# Editing a minibinder against a putative Shewanella quinol monooxygenase

A glutamate stands out on a helical face of the target, its negative charge met by arginines from the binder. The target is a putative quinol monooxygenase from Shewanella, possibly one domain of the full protein, and the binder is an 87-residue miniprotein. Nothing here is measured: every structure and every effect on binding is a computed prediction.

Target sequence: MPKILLTGYIQFPQNTSDEDLACIRAELAIHSQLTLNEVGCIRFKVAQNIIDPLRFDVEETFIDKAAFECHQQRVKHSNWCKVSQSASRHYSTSEI

Starting binder: DPIKEARRLTREIVEKEDLSEREQRAYIIAFARLLAFYRGNKKLEDLAKLLRKNPDLSIDEQFEEARKISGGSDEDIALMQSVFRPN

Co-folded model of the target and the binder:
Amino acid sequence: MPKILLTGYIQFPQNTSDEDLACIRAELAIHSQLTLNEVGCIRFKVAQNIIDPLRFDVEETFIDKAAFECHQQRVKHSNWCKVSQSASRHYSTSEI
Amino acid sequence: DPIKEARRLTREIVEKEDLSEREQRAYIIAFARLLAFYRGNKKLEDLAKLLRKNPDLSIDEQFEEARKISGGSDEDIALMQSVFRPN
């Protein structure tokens, strides 16, 4: 069964307030911990970009497509999804 | 535990990033909102609204307002203080 690799970045709008950024960072920490506890999650790394504090660089690996889809369903209903809905997402997904 | 993870990150940010007082105020408000949501502590939602309306409060004044709302003994206010005023 092929693993799923997702790479890319999340970009928040330039008008994102300091309060919203703080909420985003806190909810990202919660989201990351929940994702790492998912059975099929091999790797989950989201790092705030050093140069642009409104950009978050993403690398995710899941054991198979079913695990990736389960993750996507959890995210769809998460508080992370709510606080991050203003962002644009720039992802590439591949099988490895 | 979502609160434990959010606290860990916020302490790391406060300790390692040179946040202005304005930035620290934003993080206090954000953490109050997070606690209000995950703990169901509606006093913290009221605190967040108060702080937002009073942008010139110092960090010490912000915690003084928090104590007034809580009656001086709220577990969640103490948790916030441990993050933003650990000494």

That glutamate is target E19, which forms salt bridges with binder R33 and R52. The binder's second helix runs from the target's D18 and E19, across A22 and C23, to E27, I30 and N79. Its first helix lies against target R25, A29, I30 and Q33. Each round edits the working design, the best so far, and is compared with it.

## Round 1: A30E/F37K

Together, A30E and F37K in the binder's second helix are predicted to diminish binding sharply. Before the edits, binder A30 sits against target A22 and C23, and binder F37 rests on target N79. The variant has no reliable placement on the target, so its contacts cannot be read.

A glutamate may be too large and too costly to bury in the alanine's place, while lysine gives up a broad aromatic surface. Either edit could be responsible, and neither is kept.

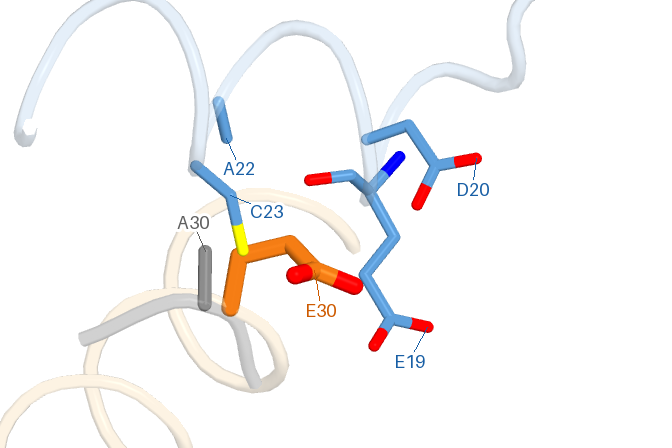
Binder A30E overlaid on the earlier pose near target E19, D20, A22 and C23, with the old side chain gray, the new one orange and target residues blue. In every panel, a dashed line is a polar contact in that particular model; a bond that most other predictions lack is treated as absent in the text.

## Round 2: A26R

With A26R in the second helix, the modelled interaction gets weaker. Binder A26 lies against target D18 and E19. The arginine stays against D18 and forms a salt bridge with it, but no longer meets E19. Binder L9 also loses its contact with target R25.

Arginine suits this acidic patch in charge, but its bulk probably keeps the helix from seating as closely, and an exposed salt bridge may offer little in return. The working design retains alanine.

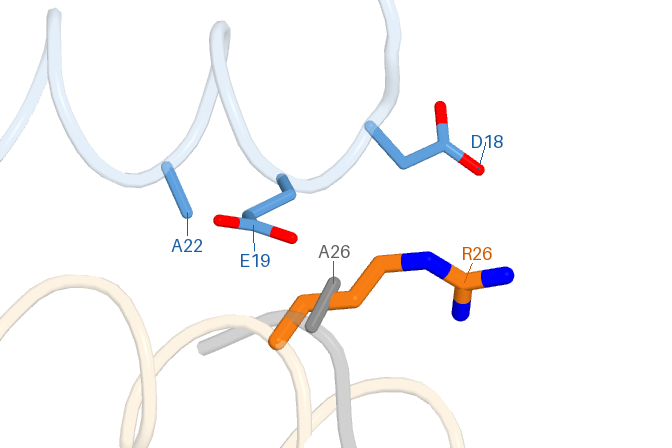
Binder A26R beside target D18, E19 and A22.

## Round 3: A26G

A26G has a large negative predicted effect. The alanine's contacts with target D18 and E19 give way to a complex too uncertain to interpret.

Glycine removes the methyl group and makes the backbone more flexible, which tends to destabilize a helix. Alongside the arginine result, this suggests that binder position 26 needs a side chain that is small but still fills the space and supports the helix. The edit is dropped.

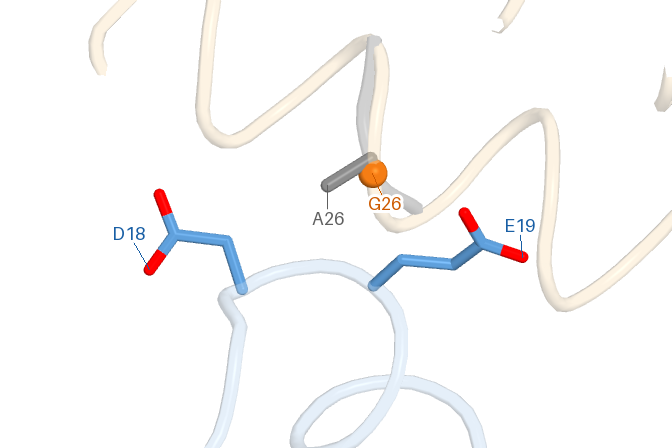
Binder A26G overlaid on the earlier pose, next to target D18 and E19.

## Round 4: L9A

L9A, in the first helix, is predicted to boost binding. Binder L9 presses against target R25 and A29, whereas the alanine only grazes A29.

The gain comes with less contact, so the contacts alone do not explain it. One possibility is that leucine crowds this spot and alanine lets the neighboring side chains settle more comfortably. L9A enters the working design.

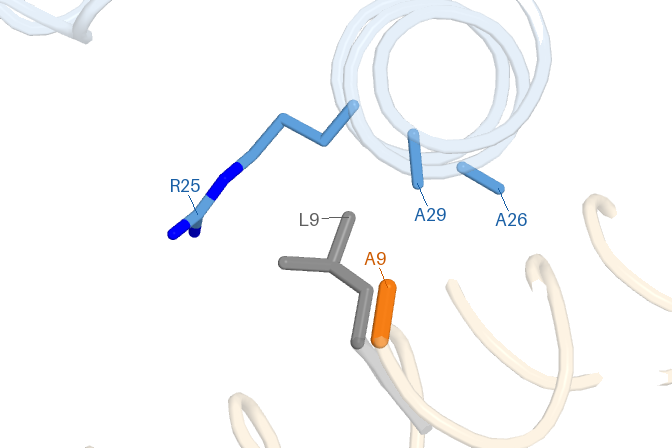
Binder L9A facing target R25, A26 and A29.

## Round 5: L34Y

The modelled interaction gets much weaker with L34Y. Binder L34, in the second helix, lies against target A26 and I30. The tyrosine instead meets target E27, I30, L34 and N79, and the binder adopts a different pose.

A long, rigid ring with a polar tip may not fit where the leucine sits, forcing a poorer arrangement despite the new contacts. Leucine stays.

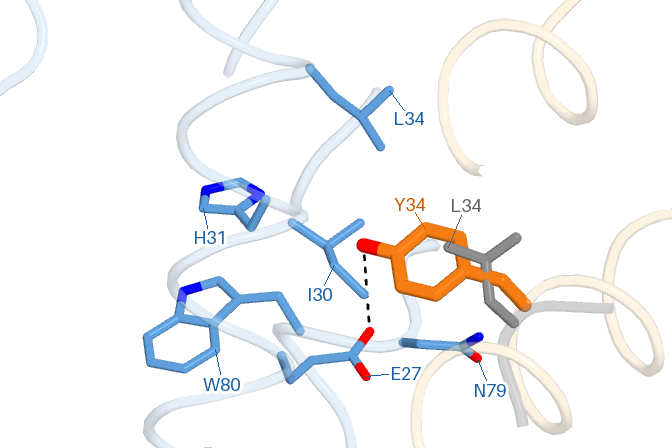
Binder L34Y among target E27, I30, H31, L34, N79 and W80, with the old binder overlaid on the new pose.

## Round 6: Y38M

Y38M leaves predicted binding about the same. Binder Y38, in the second helix, hydrogen-bonds to target E27 and leans on E27 and I30. Methionine has no hydroxyl to offer the glutamate and makes no lasting contact with the target.

The tyrosine's contacts may be dispensable, but the pose also changes, so this is not a clean test of its hydrogen bond. The edit is not carried forward.

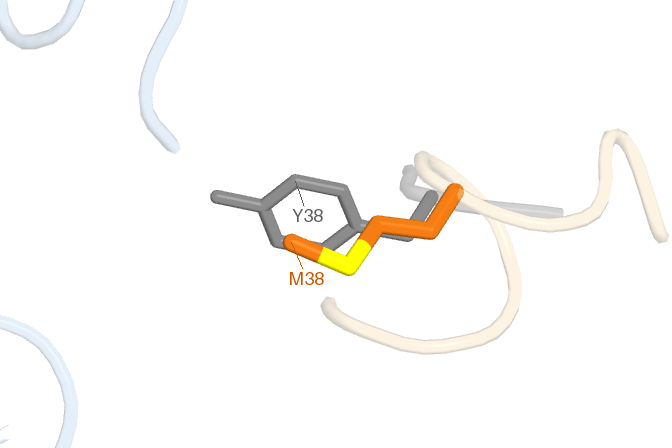
Binder Y38M with the old binder overlaid on the new pose and no target residue near enough to draw.

## Round 7: A6F

For A6F, the predicted effect is neutral. Binder A6, in the first helix, touches target I30, while the phenylalanine reaches target C23 and A26. The contacts around it rearrange: binder P2 leaves target I30, binder E5 trades target A29 and Q33 for I30, and binder A9 now meets target A26 and I30.

The helix seems to accommodate the ring by shifting, exchanging old contacts for comparable ones. The working design keeps A6.

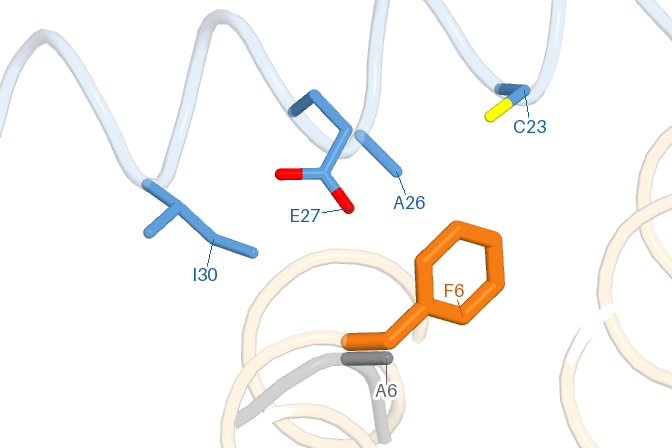
Binder A6F near target C23, A26, E27 and I30, with the old binder overlaid on the new pose.

## Round 8: E5M

The modelled interaction is essentially unchanged by E5M. Binder E5, in the first helix, lies along target A29 and Q33 and hydrogen-bonds to Q33. Methionine gives up that bond and rests on target I30 and Q33.

Nonpolar contact with the isoleucine may offset the lost polar one, or neither may contribute much. The negative charge appears optional here, and the edit is set aside.

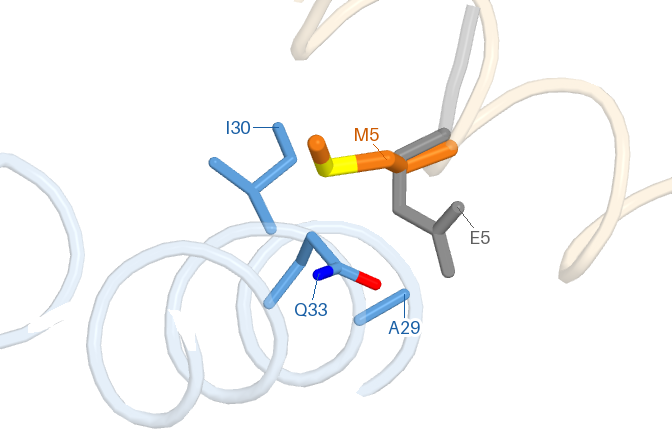
Binder E5M alongside target A29, I30 and Q33.

## Round 9: R7K/Q24M

The pair R7K/Q24M is predicted to boost binding. Binder position 7 is in the first helix and position 24 in the second, and neither touches the target consistently before or after. Elsewhere, binder L34 loses its contact with target A26.

These contacts do not account for the gain. Lysine preserves the positive charge and methionine replaces a polar amide with a nonpolar chain, so an effect through the binder's own fold is conceivable. The credit cannot be divided, and both edits join L9A in the working design.

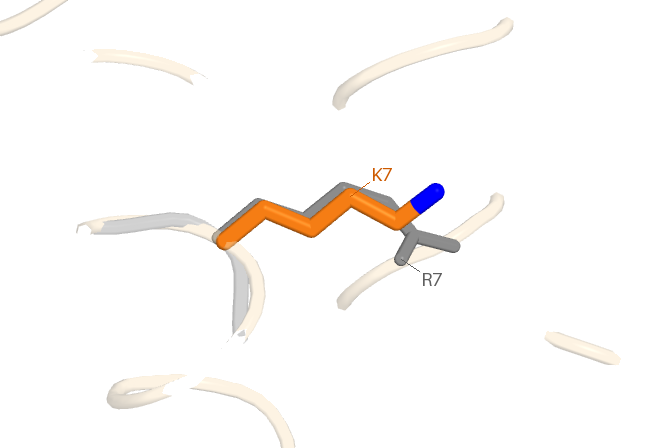
Binder R7K, with no target residue near enough to draw.

## Round 10: F37M

F37M makes little difference to predicted binding. Methionine rests on target N79 just as the phenylalanine does. Hydrogen bonds also appear from binder E5 to target Q33 and from binder Y38 to target N79, without a net benefit.

A flexible nonpolar chain can apparently stand in for the ring at this position. The working design continues with F37.

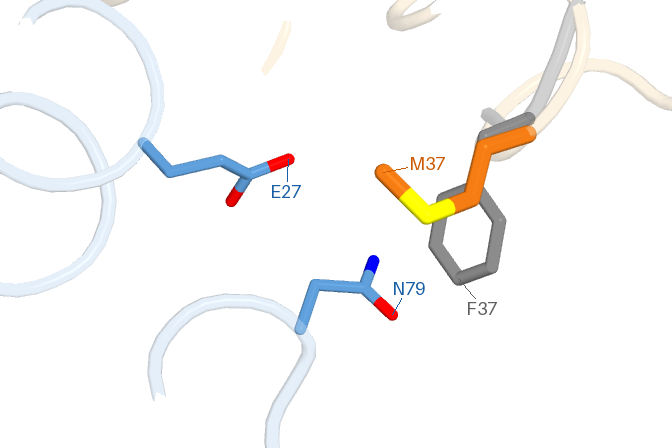
Binder F37M near target E27 and N79.

## Round 11: A26G/L34I

Combining A26G with L34I gives a strongly negative predicted effect. The binder moves to a different pose. Its position 26 leaves target D18 and E19, and the glycine only brushes target A22, C23 and A26. Binder L34 is in light contact with target A26, E27 and I30, whereas the isoleucine sits against I30 and N79.

Glycine alone brings a large predicted loss in round 3 and could be enough to explain this one. Isoleucine branches close to the backbone and may also fit the helix less well, but its share is unknown. Both edits are discarded.

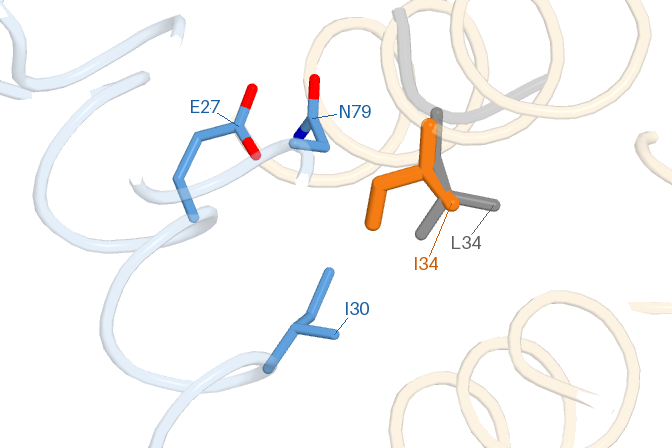
Binder L34I near target E27, I30 and N79, with the old binder overlaid on the new pose.

## Round 12: E5R/E17Q

E5R/E17Q is predicted to diminish binding. Arginine at binder position 5 keeps the glutamate's contacts with target A29 and Q33. In the loop after the first helix, binder E17 forms a salt bridge with target R25, which glutamine reduces to a hydrogen bond.

Losing that charge pairing is a plausible cause, especially as position 5 tolerates methionine. However, the charge reversal at position 5 is not tested alone and may contribute. Both glutamates remain in the working design.

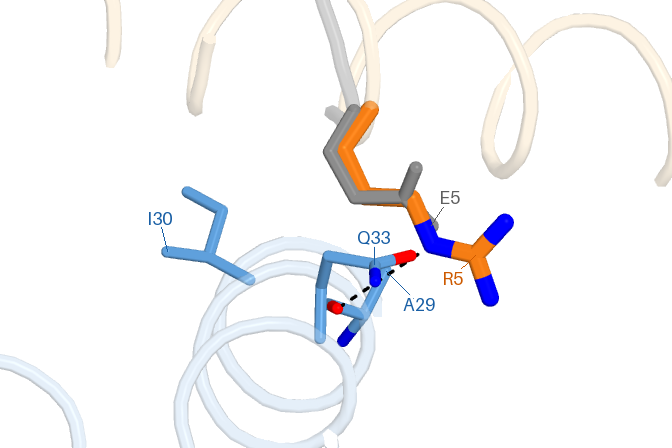
Binder E5R beside target A29, I30 and Q33.

## Round 13: I3V/K42E

With I3V/K42E, the modelled interaction holds about level. The first edit shortens a nonpolar side chain in the binder's first helix, and the second reverses a charge in its third. Neither position engages the target persistently in either version, which fits the neutral result. The pair is not adopted.

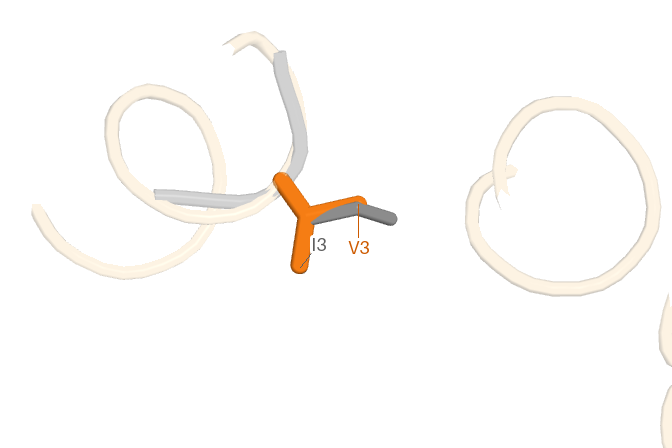
Binder I3V, with no target residue close enough to show.

## Round 14: T10M/N41S

T10M/N41S has no clear predicted effect. Binder T10, in the first helix, skims target A26, and the longer methionine skims both A22 and A26. Loop position 41 has no regular target contact as asparagine or serine.

Elsewhere, binder A30 gains contact with target E19, while binder E23 comes near the like-charged target D18. Small gains and a little repulsion may cancel. The working design is unchanged.

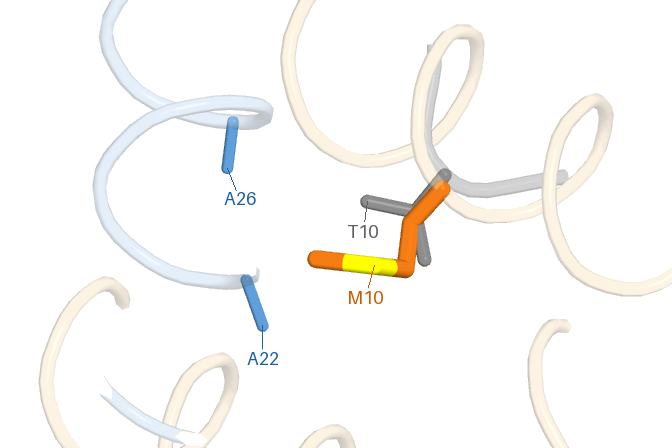
Binder T10M near target A22 and A26.

## Round 15: Y38R

Predicted binding stays much the same with Y38R. The tyrosine's hydrogen bond to target E27 becomes a salt bridge, and the arginine preserves the contact with target I30.

Arginine complements this mixed acidic and nonpolar surface, yet offers no advantage. Since methionine is also neutral here, binder position 38 appears permissive. Tyrosine is retained.

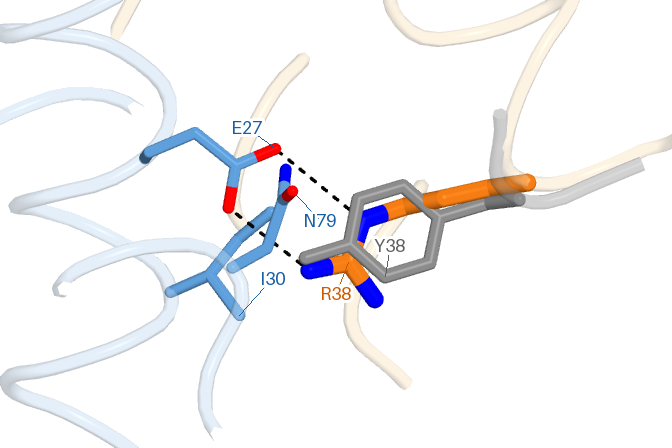
Binder Y38R near target E27, I30 and N79.

## Round 16: K53E

The predicted effect of K53E is negligible. Binder position 53, in the third helix, makes no sustained target contact with either charge, although binder L34 regains its contact with target A26.

The site adjoins binder R52, which pairs with target E19, but its own charge seems to matter little. The edit is not kept.

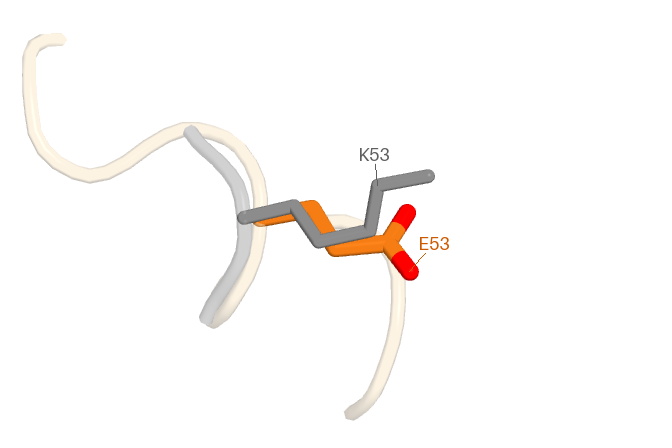
Binder K53E, with no target residue in drawing range.

## The resulting design

The best design overall is the one from round 9, carrying R7K/L9A/Q24M. Its modelled interaction is much stronger than that of the starting binder, and its interface is predicted with confidence. The starting contacts largely persist. Binder position 9 no longer presses on the target, binder R33 adds a salt bridge to target D20, and binder R52 lies against target E19 as well as pairing with its charge.

Final binder: DPIKEAKRATREIVEKEDLSEREMRAYIIAFARLLAFYRGNKKLEDLAKLLRKNPDLSIDEQFEEARKISGGSDEDIALMQSVFRPN

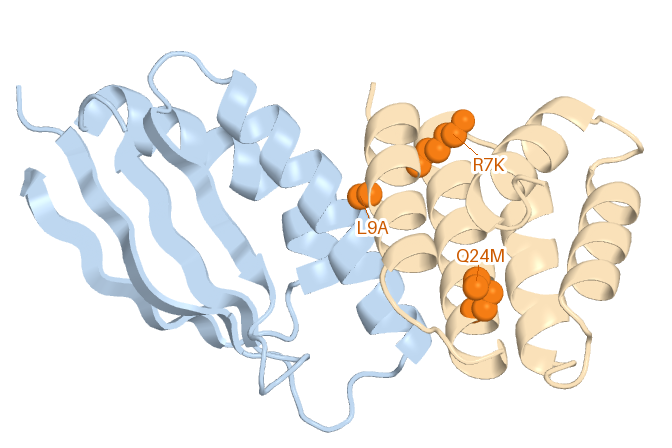
The whole final complex, with the target pale blue, the binder pale orange and side chains that differ from the start as orange spheres.

## What this target wants from a binder

The predictions favor a second helix that sits close to the target. Alanine at binder position 26, against target D18 and E19, is preferred to both arginine and glycine. Alanine also looks suitable at position 30, against target A22 and C23, though it is only replaced as part of a pair. At position 34, leucine is favored over tyrosine.

Complementary charges surround this close fit. Binder R33 and R52 meet the target's acidic patch at E19 and D20, and binder Y27 and I29 lie against target A22 and E19, although none of these binder residues is edited. Target R25 appears to prefer an acidic partner at binder position 17, with the caveat that this evidence also comes from paired edits.

In the first helix, the predictions favor alanine over leucine at position 9, and they favor K7 and M24 as a pair outside the interface. Other binder positions allow some choice: glutamate or methionine at 5, alanine or phenylalanine at 6, phenylalanine or methionine at 37, and tyrosine, arginine or methionine at 38, the last with a changed pose. The changes to avoid are glycine or arginine at 26, tyrosine at 34, and the combinations A30E/F37K and E5R/E17Q. On this surface, an added salt bridge or a larger side chain does not by itself improve predicted binding.